User: What is the target, and where does the antibody Fv sit on it?
Target: MQVTDAAYEVLKEHGQPMEVQDLLDETLRKLGQDREARQVARIYTEINLDVRFQYRGNSMWGLKEWLPKSVAKGSTGRSGGYDDEENGDVEEDEG
Starting binder: VH: EVQLVQSGAEVKKPGASVKVSCKASGYDFLDFVIHWVRQAPGQGLEWMGRISPGDGTTNYAQKFQGRVTMTRDTSISTAYMELSRLRSDDTAVYYCARGILFYWGQGTLVTVSS VL: QSVLTQPPSVSEAPRQRVTISCSGSSSYTGGRSVHWYQQLPGKAPKLLIYYDTKRPAGVSDRFSGSKSGTSASLAISGLQSEDEADYYCAALERNPLRMVFGGGTKLTVL

Backbone model:
Amino acid sequence: MQVTDAAYEVLKEHGQPMEVQDLLDETLRKLGQDREARQVARIYTEINLDVRFQYRGNSMWGLKEWLPKSVAKGSTGRSGGYDDEENGDVEEDEG
Amino acid sequence: EVQLVQSGAEVKKPGASVKVSCKASGYDFLDFVIHWVRQAPGQGLEWMGRISPGDGTTNYAQKFQGRVTMTRDTSISTAYMELSRLRSDDTAVYYCARGILFYWGQGTLVTVSS
Amino acid sequence: QSVLTQPPSVSEAPRQRVTISCSGSSSYTGGRSVHWYQQLPGKAPKLLIYYDTKRPAGVSDRFSGSKSGTSASLAISGLQSEDEADYYCAALERNPLRMVFGGGTKLTVL
């Protein structure tokens, strides 16, 4: 089983945004792997690179598929929205 | 304040259908699946299914497949559970609960009697 | 259909410790996790433990979860009369995706 497919299944089963340490723990459990620093770092890196995952702030991760298809890059698409949206550039965040 | 507020109690005859609503507030409705769980009088909890509000994907318990329909209206942050061809053993309190079932609705008593 | 087995009832004296078991027909070794819910009389259930051992915010550390082989356990230490309730374990199964509840355990504090 691919690491990111395991993480996707964990989030799908969880059914809500998930704290990153919980997500990593349950991904390791699903893979049958011990919690080792190199494995944790690898899984986190692969999640960050996979388009199915969306960082929600405050160490929380969710699935991109949970966002509305027409979502602007504002508050709900935070990992795809740059800091300049929060810096007063509101034209991109007319949500 | 996260809240799940369900529609009121209903009395039905065998063979009818019931549709229970669950209005959500205080959170991003699209981010959290909604589970439906029922509890017959004096009995334990029985999972019926869940719906993902973002895309409407459903997962039903096999026992209810073909009789249950779960839907949502994202414009009013409301989930629905409809159970058809009711029988007397469908008499129960029906709950909605979100995500990992941390927040629950108050329950809806559905009584099926001839 | 999978079944999660719990004792129908347990009892213990105030300030003591009690455990409630939850065992399934399949091993927890394959990544299957157990959640625990408390249901006070006339109330909706309340999440106590998720993913075998984790406590959500606001749940007392008198409640703890563990797993061993084919079973999970909920432990309640420092028993209080307010702990009298029904307790349910639940697990999420795959293929198809579904949640299964145990039959429930009635705790009496004597």
């Amino acid at each position: 089983m691919q690491v990111t497919d395991a993480a996707y299944e964990v989030l799908k089963e969880h059914g809500q945004p998930m704290e990153v340490q919980d997500l990593l723990d349950e991904t390791l459990r699903k893979l049958g792997q011990d919690r080792e620093a190199r494995q944790v770092a690898r899984i986190y890196t692969e999640i960050n690179l996979d388009v199915r995952f969306q960082y929600r702030g405050n160490s929380m991760w969710g699935l991109k598929e949970w966002l509305p298809k027409s979502v602007a890059k504002g508050s709900t698409g935070r990992s795809g929205g740059y800091d300049d949206e929060e810096n007063g550039d509101v034209e991109e965040d007319e949500g | 304040e996260v809240q799940l507020v369900q529609s009121g109690a209903e009395v039905k005859k065998p063979g009818a259908s019931v549709k229970v609503s669950c209005k959500a507030s205080g959170y991003d409705f699209l981010d959290f699946v909604i589970h439906w769980v029922r509890q017959a009088p004096g009995q334990g909890l029985e999972w019926m299914g869940r719906i993902s509000p973002g895309d409407g994907t459903t997962n039903y318990a096999q026992k209810f497949q073909g009789r249950v329909t779960m839907t949502r209206d994202t414009s009013i942050s409301t989930a629905y559970m409809e159970l058809s061809r009711l029988r007397s053993d469908d008499t129960a309190v029906y709950y909605c609960a979100r995500g990992i079932l941390f927040y629950w609705g108050q329950g809806t008593l559905v009584t099926v009697s001839s | 259909q999978s079944v999660l087995t719990q004792p129908p009832s347990v009892s213990e004296a105030p300030r003591q410790r009690v455990t409630i078991s939850c065992s399934g027909s399949s091993s927890y070794t394959g990544g299957r996790s157990v959640h625990w819910y408390q249901q006070l009389p006339g109330k909706a259930p309340k999440l106590l433990i998720y993913y075998d051992t984790k406590r959500p915010a606001g749940v007392s550390d008198r409640f703890s979860g563990s797993k061993s082989g084919t079973s999970a356990s909920l432990a309640i230490s420092g028993l209080q009369s307010e702990d009298e309730a029904d307790y349910y374990c639940a697990a999420l199964e795959r293929n198809p995706l579904r949640m299964v509840f145990g039959g429930g355990t009635k705790l009496t504090v004597l």

Reply: It is the RNA polymerase delta factor from Clostridiales Family XVII Incertae Sedis. The site centres on helix residues K12 to H14 and loop residues G15 to M18, flanked by D22, E26, R29, R56 and P68. Numbering is sequential along each chain; H: and L: mark the binder's heavy and light chains, and target residues have no prefix. All structures and outcomes are computed, with no lab measurement.

User: Would a mutant with D to E at H:31, G to V at H:99 and Y to G at L:51 outcompete the starting design?

Reply: No, it is predicted to lose badly, with no reliable pose. Glycine strips away the ring that lay against H14, M18 and E26, while valine may crowd H14 to Q16. Blame cannot be assigned to one mutation.

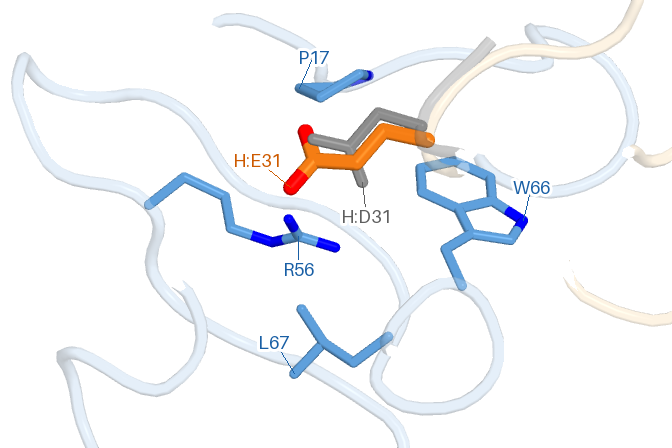
D to E at H:31, overlaid on the earlier pose near P17 and R56, with the old side chain gray, the new orange and target residues blue. Only one of the repeated predictions is pictured each time, with dashes for its possible hydrogen bonds; the discussion ignores those that don't recur across predictions.

User: How would G to L at L:31, Y to F at L:50 and L to D at L:92 change engagement?

Reply: Predicted engagement weakens sharply, and the placement becomes uncertain. Phenylalanine lacks the hydroxyl that bonded to D22, and aspartate at L:92 may repel E13, which leucine rested against.

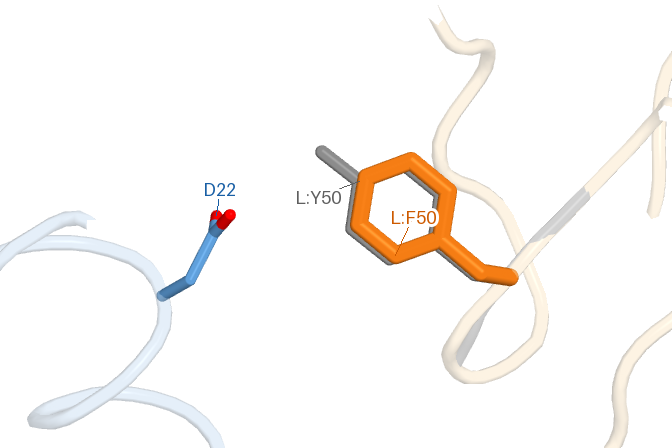
Y to F at L:50, overlaid on the earlier pose beside D22.

User: Do V to H at H:33, R to H at H:98 and D to Y at L:52 retain, exceed or fall short of the starting binding?

Reply: They are predicted to fall far short, without a dependable pose. Tyrosine cannot keep the L:D52 salt bridge to R29, and histidine may be too bulky where H:V33 met the G15 backbone.

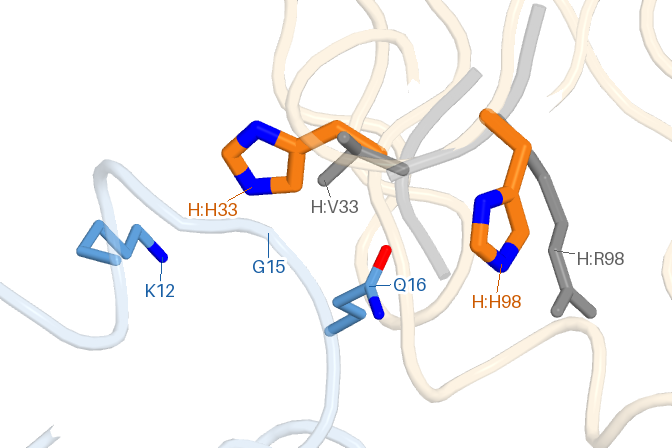
V to H at H:33 and R to H at H:98, overlaid on the earlier pose near G15 and Q16.

User: Which way would F to I at H:32, G to D at L:31 and Y to R at L:51 move binding?

Reply: Steeply downward in the prediction, with no convincing placement. Both the ring against Q16 and P17 and the ring against H14 disappear, which may explain it.

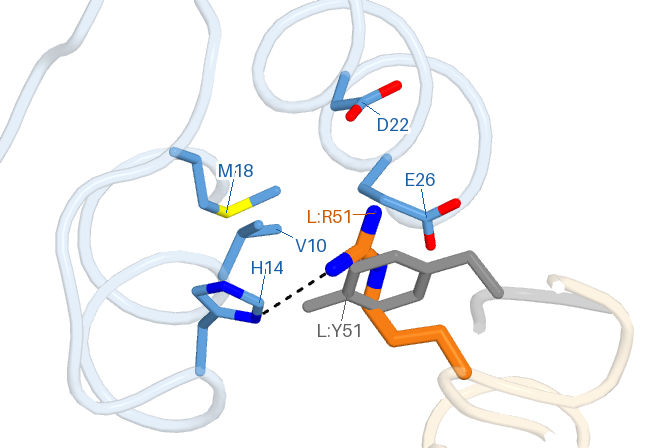
Y to R at L:51, with H14, M18, D22 and E26.

User: What's the likely effect of F to Y at H:32, Y to L at L:51 and R to Y at L:94?

Reply: A predicted gain, making this mutant the current lead. H:Y32 still covers Q16 and P17. L:L51 gives up a hydrogen bond to H14 but nestles against H14, D22 and E26. L:Y94 trades a salt bridge with E13 for a backbone hydrogen bond to it, and lies along E9, K12 and E13. Broader packing may outweigh the lost polar contacts, which include L:Y50 to D22.

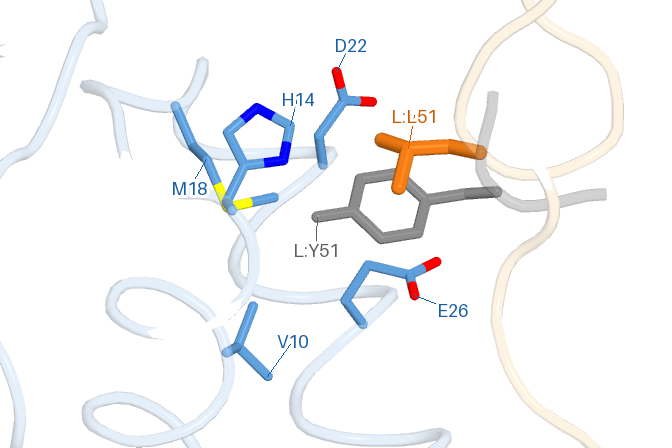
Y to L at L:51, with H14, M18, D22 and E26.

User: Would L to A at H:30, K to H at L:54 and E to Q at L:93 outcompete the current lead?

Reply: No, this mutant is predicted to lose. Alanine still touches P68 but offers less surface, and histidine reduces the D22 salt bridge to a hydrogen bond. The pose shifts, loosening L:Y94 from K12 and E13.

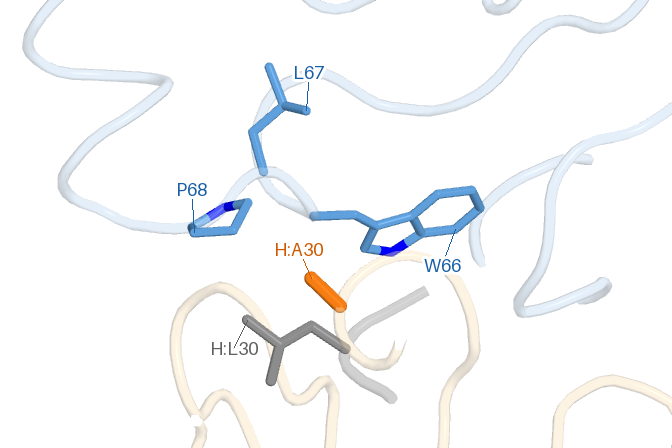
L to A at H:30, near W66, L67 and P68.

User: How would L to T at H:30, V to F at H:33 and S to T at L:33 change engagement?

Reply: Modelled engagement weakens greatly. H:T30 and H:F33 both reach W66, but the P68 packing goes, as do the hydrogen bonds from L:33 to E26 and from L:Y94 to E13. The new contacts apparently do not compensate.

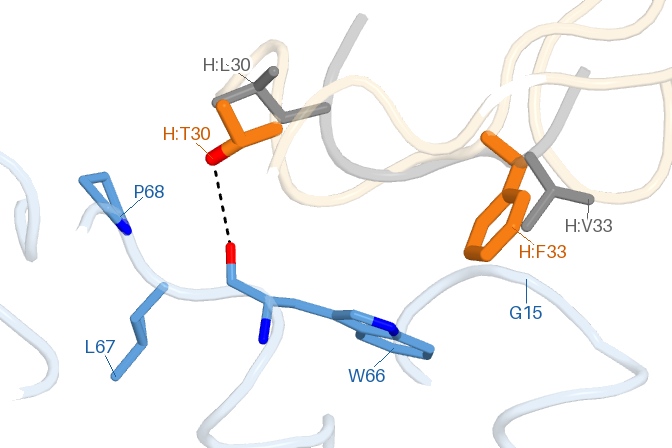
V to F at H:33 and L to T at H:30, near G15, W66 and P68.

User: Do R to N at H:50, G to T at L:31 and E to R at L:93 match the current lead?

Reply: Predicted binding falls short. H:R50 hydrogen-bonded to the K12 backbone despite their like charges, and asparagine seems too short to reach. The light-chain replacements only graze the target.

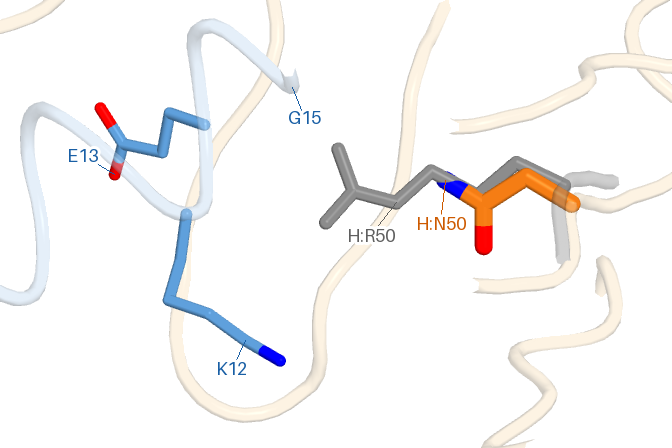
R to N at H:50, near K12, E13 and G15.

User: Which way would S to W at H:52 move binding?

Reply: Downward, by prediction. Serine hardly met K12, whereas tryptophan presses on G15 and W66. The binder shifts and L:Y94 leaves E9 and K12, suggesting that bulk here displaces useful packing.

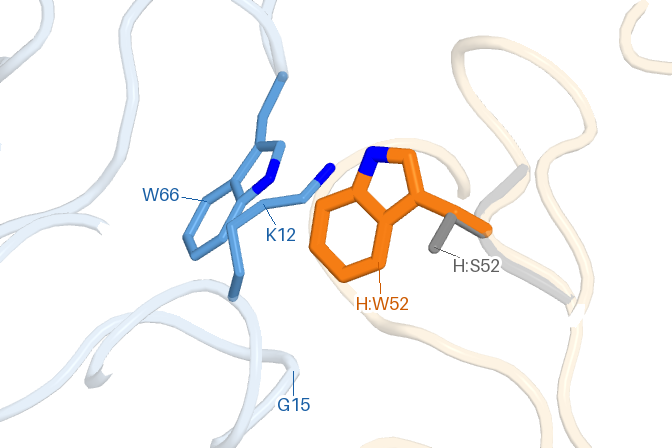
S to W at H:52 near K12, G15 and W66, with the old binder overlaid on the new pose.

User: What's the likely effect of D to S at H:31?

Reply: A predicted gain, and this mutant becomes the current lead. Serine stays against P17 and replaces the R56 salt bridge with a hydrogen bond. A small neutral group may be easier to bury beside proline than a charged one.

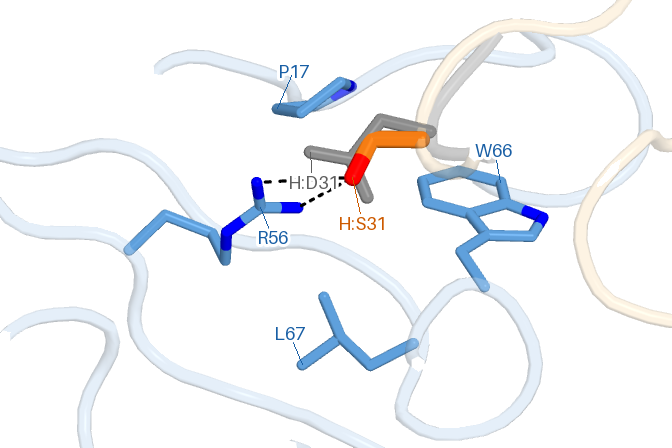
D to S at H:31, near P17 and R56.

User: Would L to M at L:92 outcompete the current lead?

Reply: Plausibly not; the prediction has them evenly matched, so leucine stays. Both flexible methionine and leucine rest against E13, and a pose shift brings L:L51 onto M18 without evident benefit.

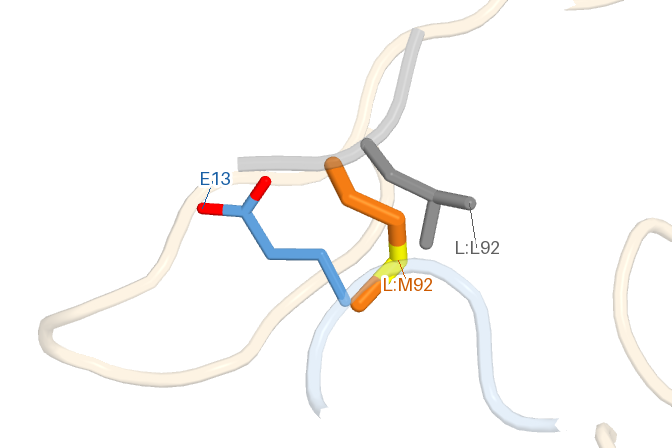
L to M at L:92, beside E13.

User: How would G to R at H:54 change engagement?

Reply: Predicted engagement collapses, leaving no trustworthy pose. Glycine just brushed E65 and W66. Arginine might seem suited to glutamate, but perhaps it lacks room, or the loop needs glycine's flexibility.

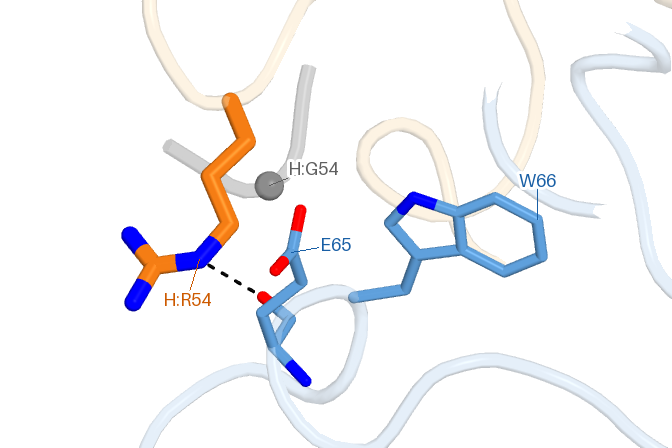
G to R at H:54, near E65 and W66.

User: Do Y to D at H:32, G to S at H:99 and D to E at L:52 match the current lead?

Reply: Predicted binding falls far short, with the placement unresolved. Aspartate removes the ring covering Q16 and P17, a plausible cause, though the other mutations could disturb the fit near Q16 or the R29 salt bridge.

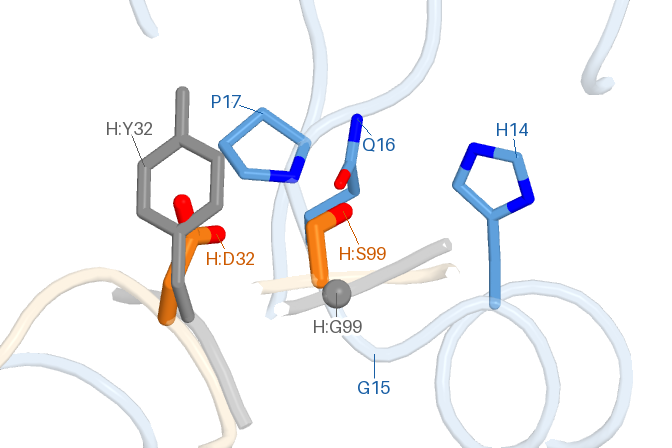
Y to D at H:32 and G to S at H:99, overlaid on the earlier pose near H14 to P17.

User: Which way would G to A at H:99, L to R at L:92 and Y to A at L:94 move binding?

Reply: The prediction points downward. H:A99 gains contact with Q16 and L:R92 still lies against E13, but the pose shifts and L:A94 loses tyrosine's hold on E9, K12 and E13, perhaps the main cost.

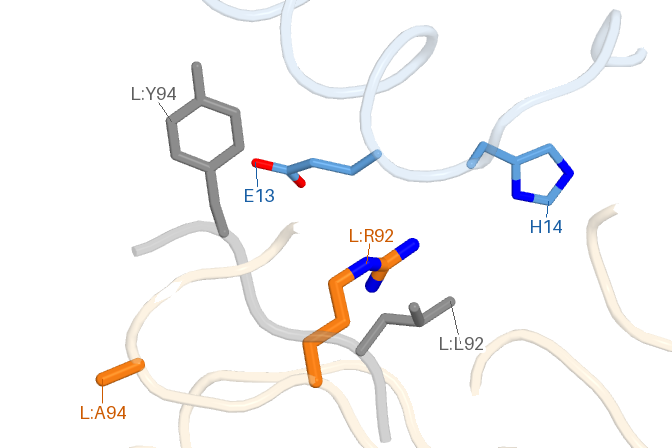
Y to A at L:94 and L to R at L:92 near E13 and H14, with the old binder overlaid on the new pose.

User: What's the likely effect of L to F at H:30, S to A at L:33 and L to M at L:92?

Reply: A predicted gain, so this mutant becomes the current lead. H:F30 sets a ring against P68 and L:M92 stays on E13, while L:A33 forfeits the E26 hydrogen bond and L:Y94 its bond to E13. In the shifted pose, H:R98 forms a salt bridge with D89 and H:F102 meets E91. Methionine alone made no real difference, so the other mutations or the combination probably matter.

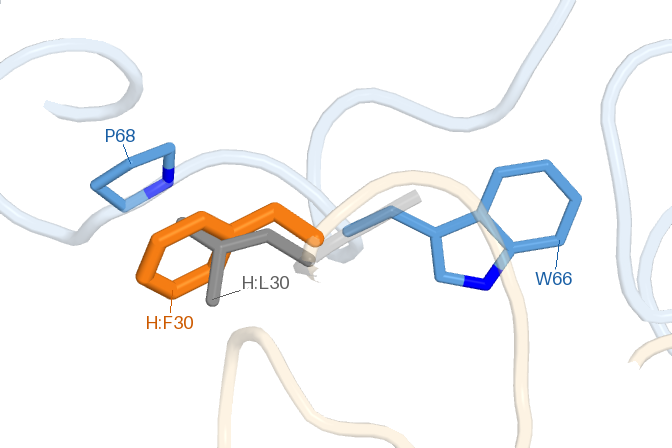
L to F at H:30 near W66 and P68, with the old binder overlaid on the new pose.

User: Which design is best overall?

Reply: That last mutant, predicted to bind far better than the start, with a confidently modelled interface. It carries H:F30, H:S31, H:Y32, L:A33, L:L51, L:M92 and L:Y94.
Final binder: VH: EVQLVQSGAEVKKPGASVKVSCKASGYDFFSYVIHWVRQAPGQGLEWMGRISPGDGTTNYAQKFQGRVTMTRDTSISTAYMELSRLRSDDTAVYYCARGILFYWGQGTLVTVSS VL: QSVLTQPPSVSEAPRQRVTISCSGSSSYTGGRAVHWYQQLPGKAPKLLIYLDTKRPAGVSDRFSGSKSGTSASLAISGLQSEDEADYYCAAMEYNPLRMVFGGGTKLTVL

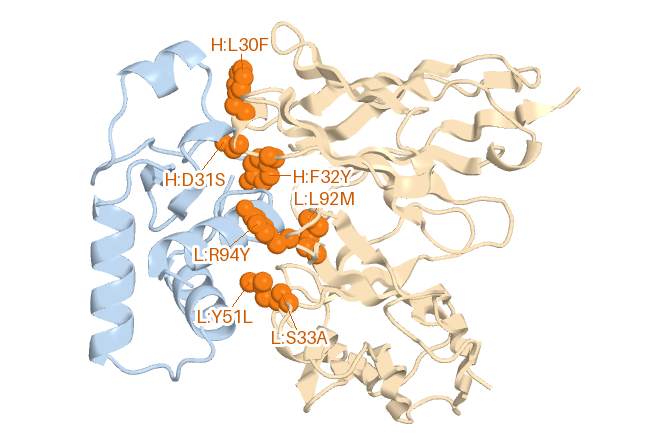
The final complex, target pale blue and binder pale orange, with side chains that differ from the start as orange spheres.

User: What does this target want from a binder?

Reply: The predictions favor covering the G15 to P17 loop with small, neutral serine at H:31, an aromatic ring at H:32, and backbone hydrogen bonds from H:V33 and H:I100. They favor a large hydrophobe at H:30 against P68, leucine at L:51 against H14, tyrosine at L:94 along E9 to E13, and leucine or methionine at L:92. Around these, keep H:R50 reaching the K12 backbone, and the salt bridges from L:D52 to R29, L:K54 to D22 and H:R98 to D89.

Avoid bulk at H:52 and H:54, the clearest warnings because each was tested alone. Enlarging H:V33 or H:G99 and removing the rings at H:32 or L:94 also fare poorly in the predictions, though only alongside other mutations.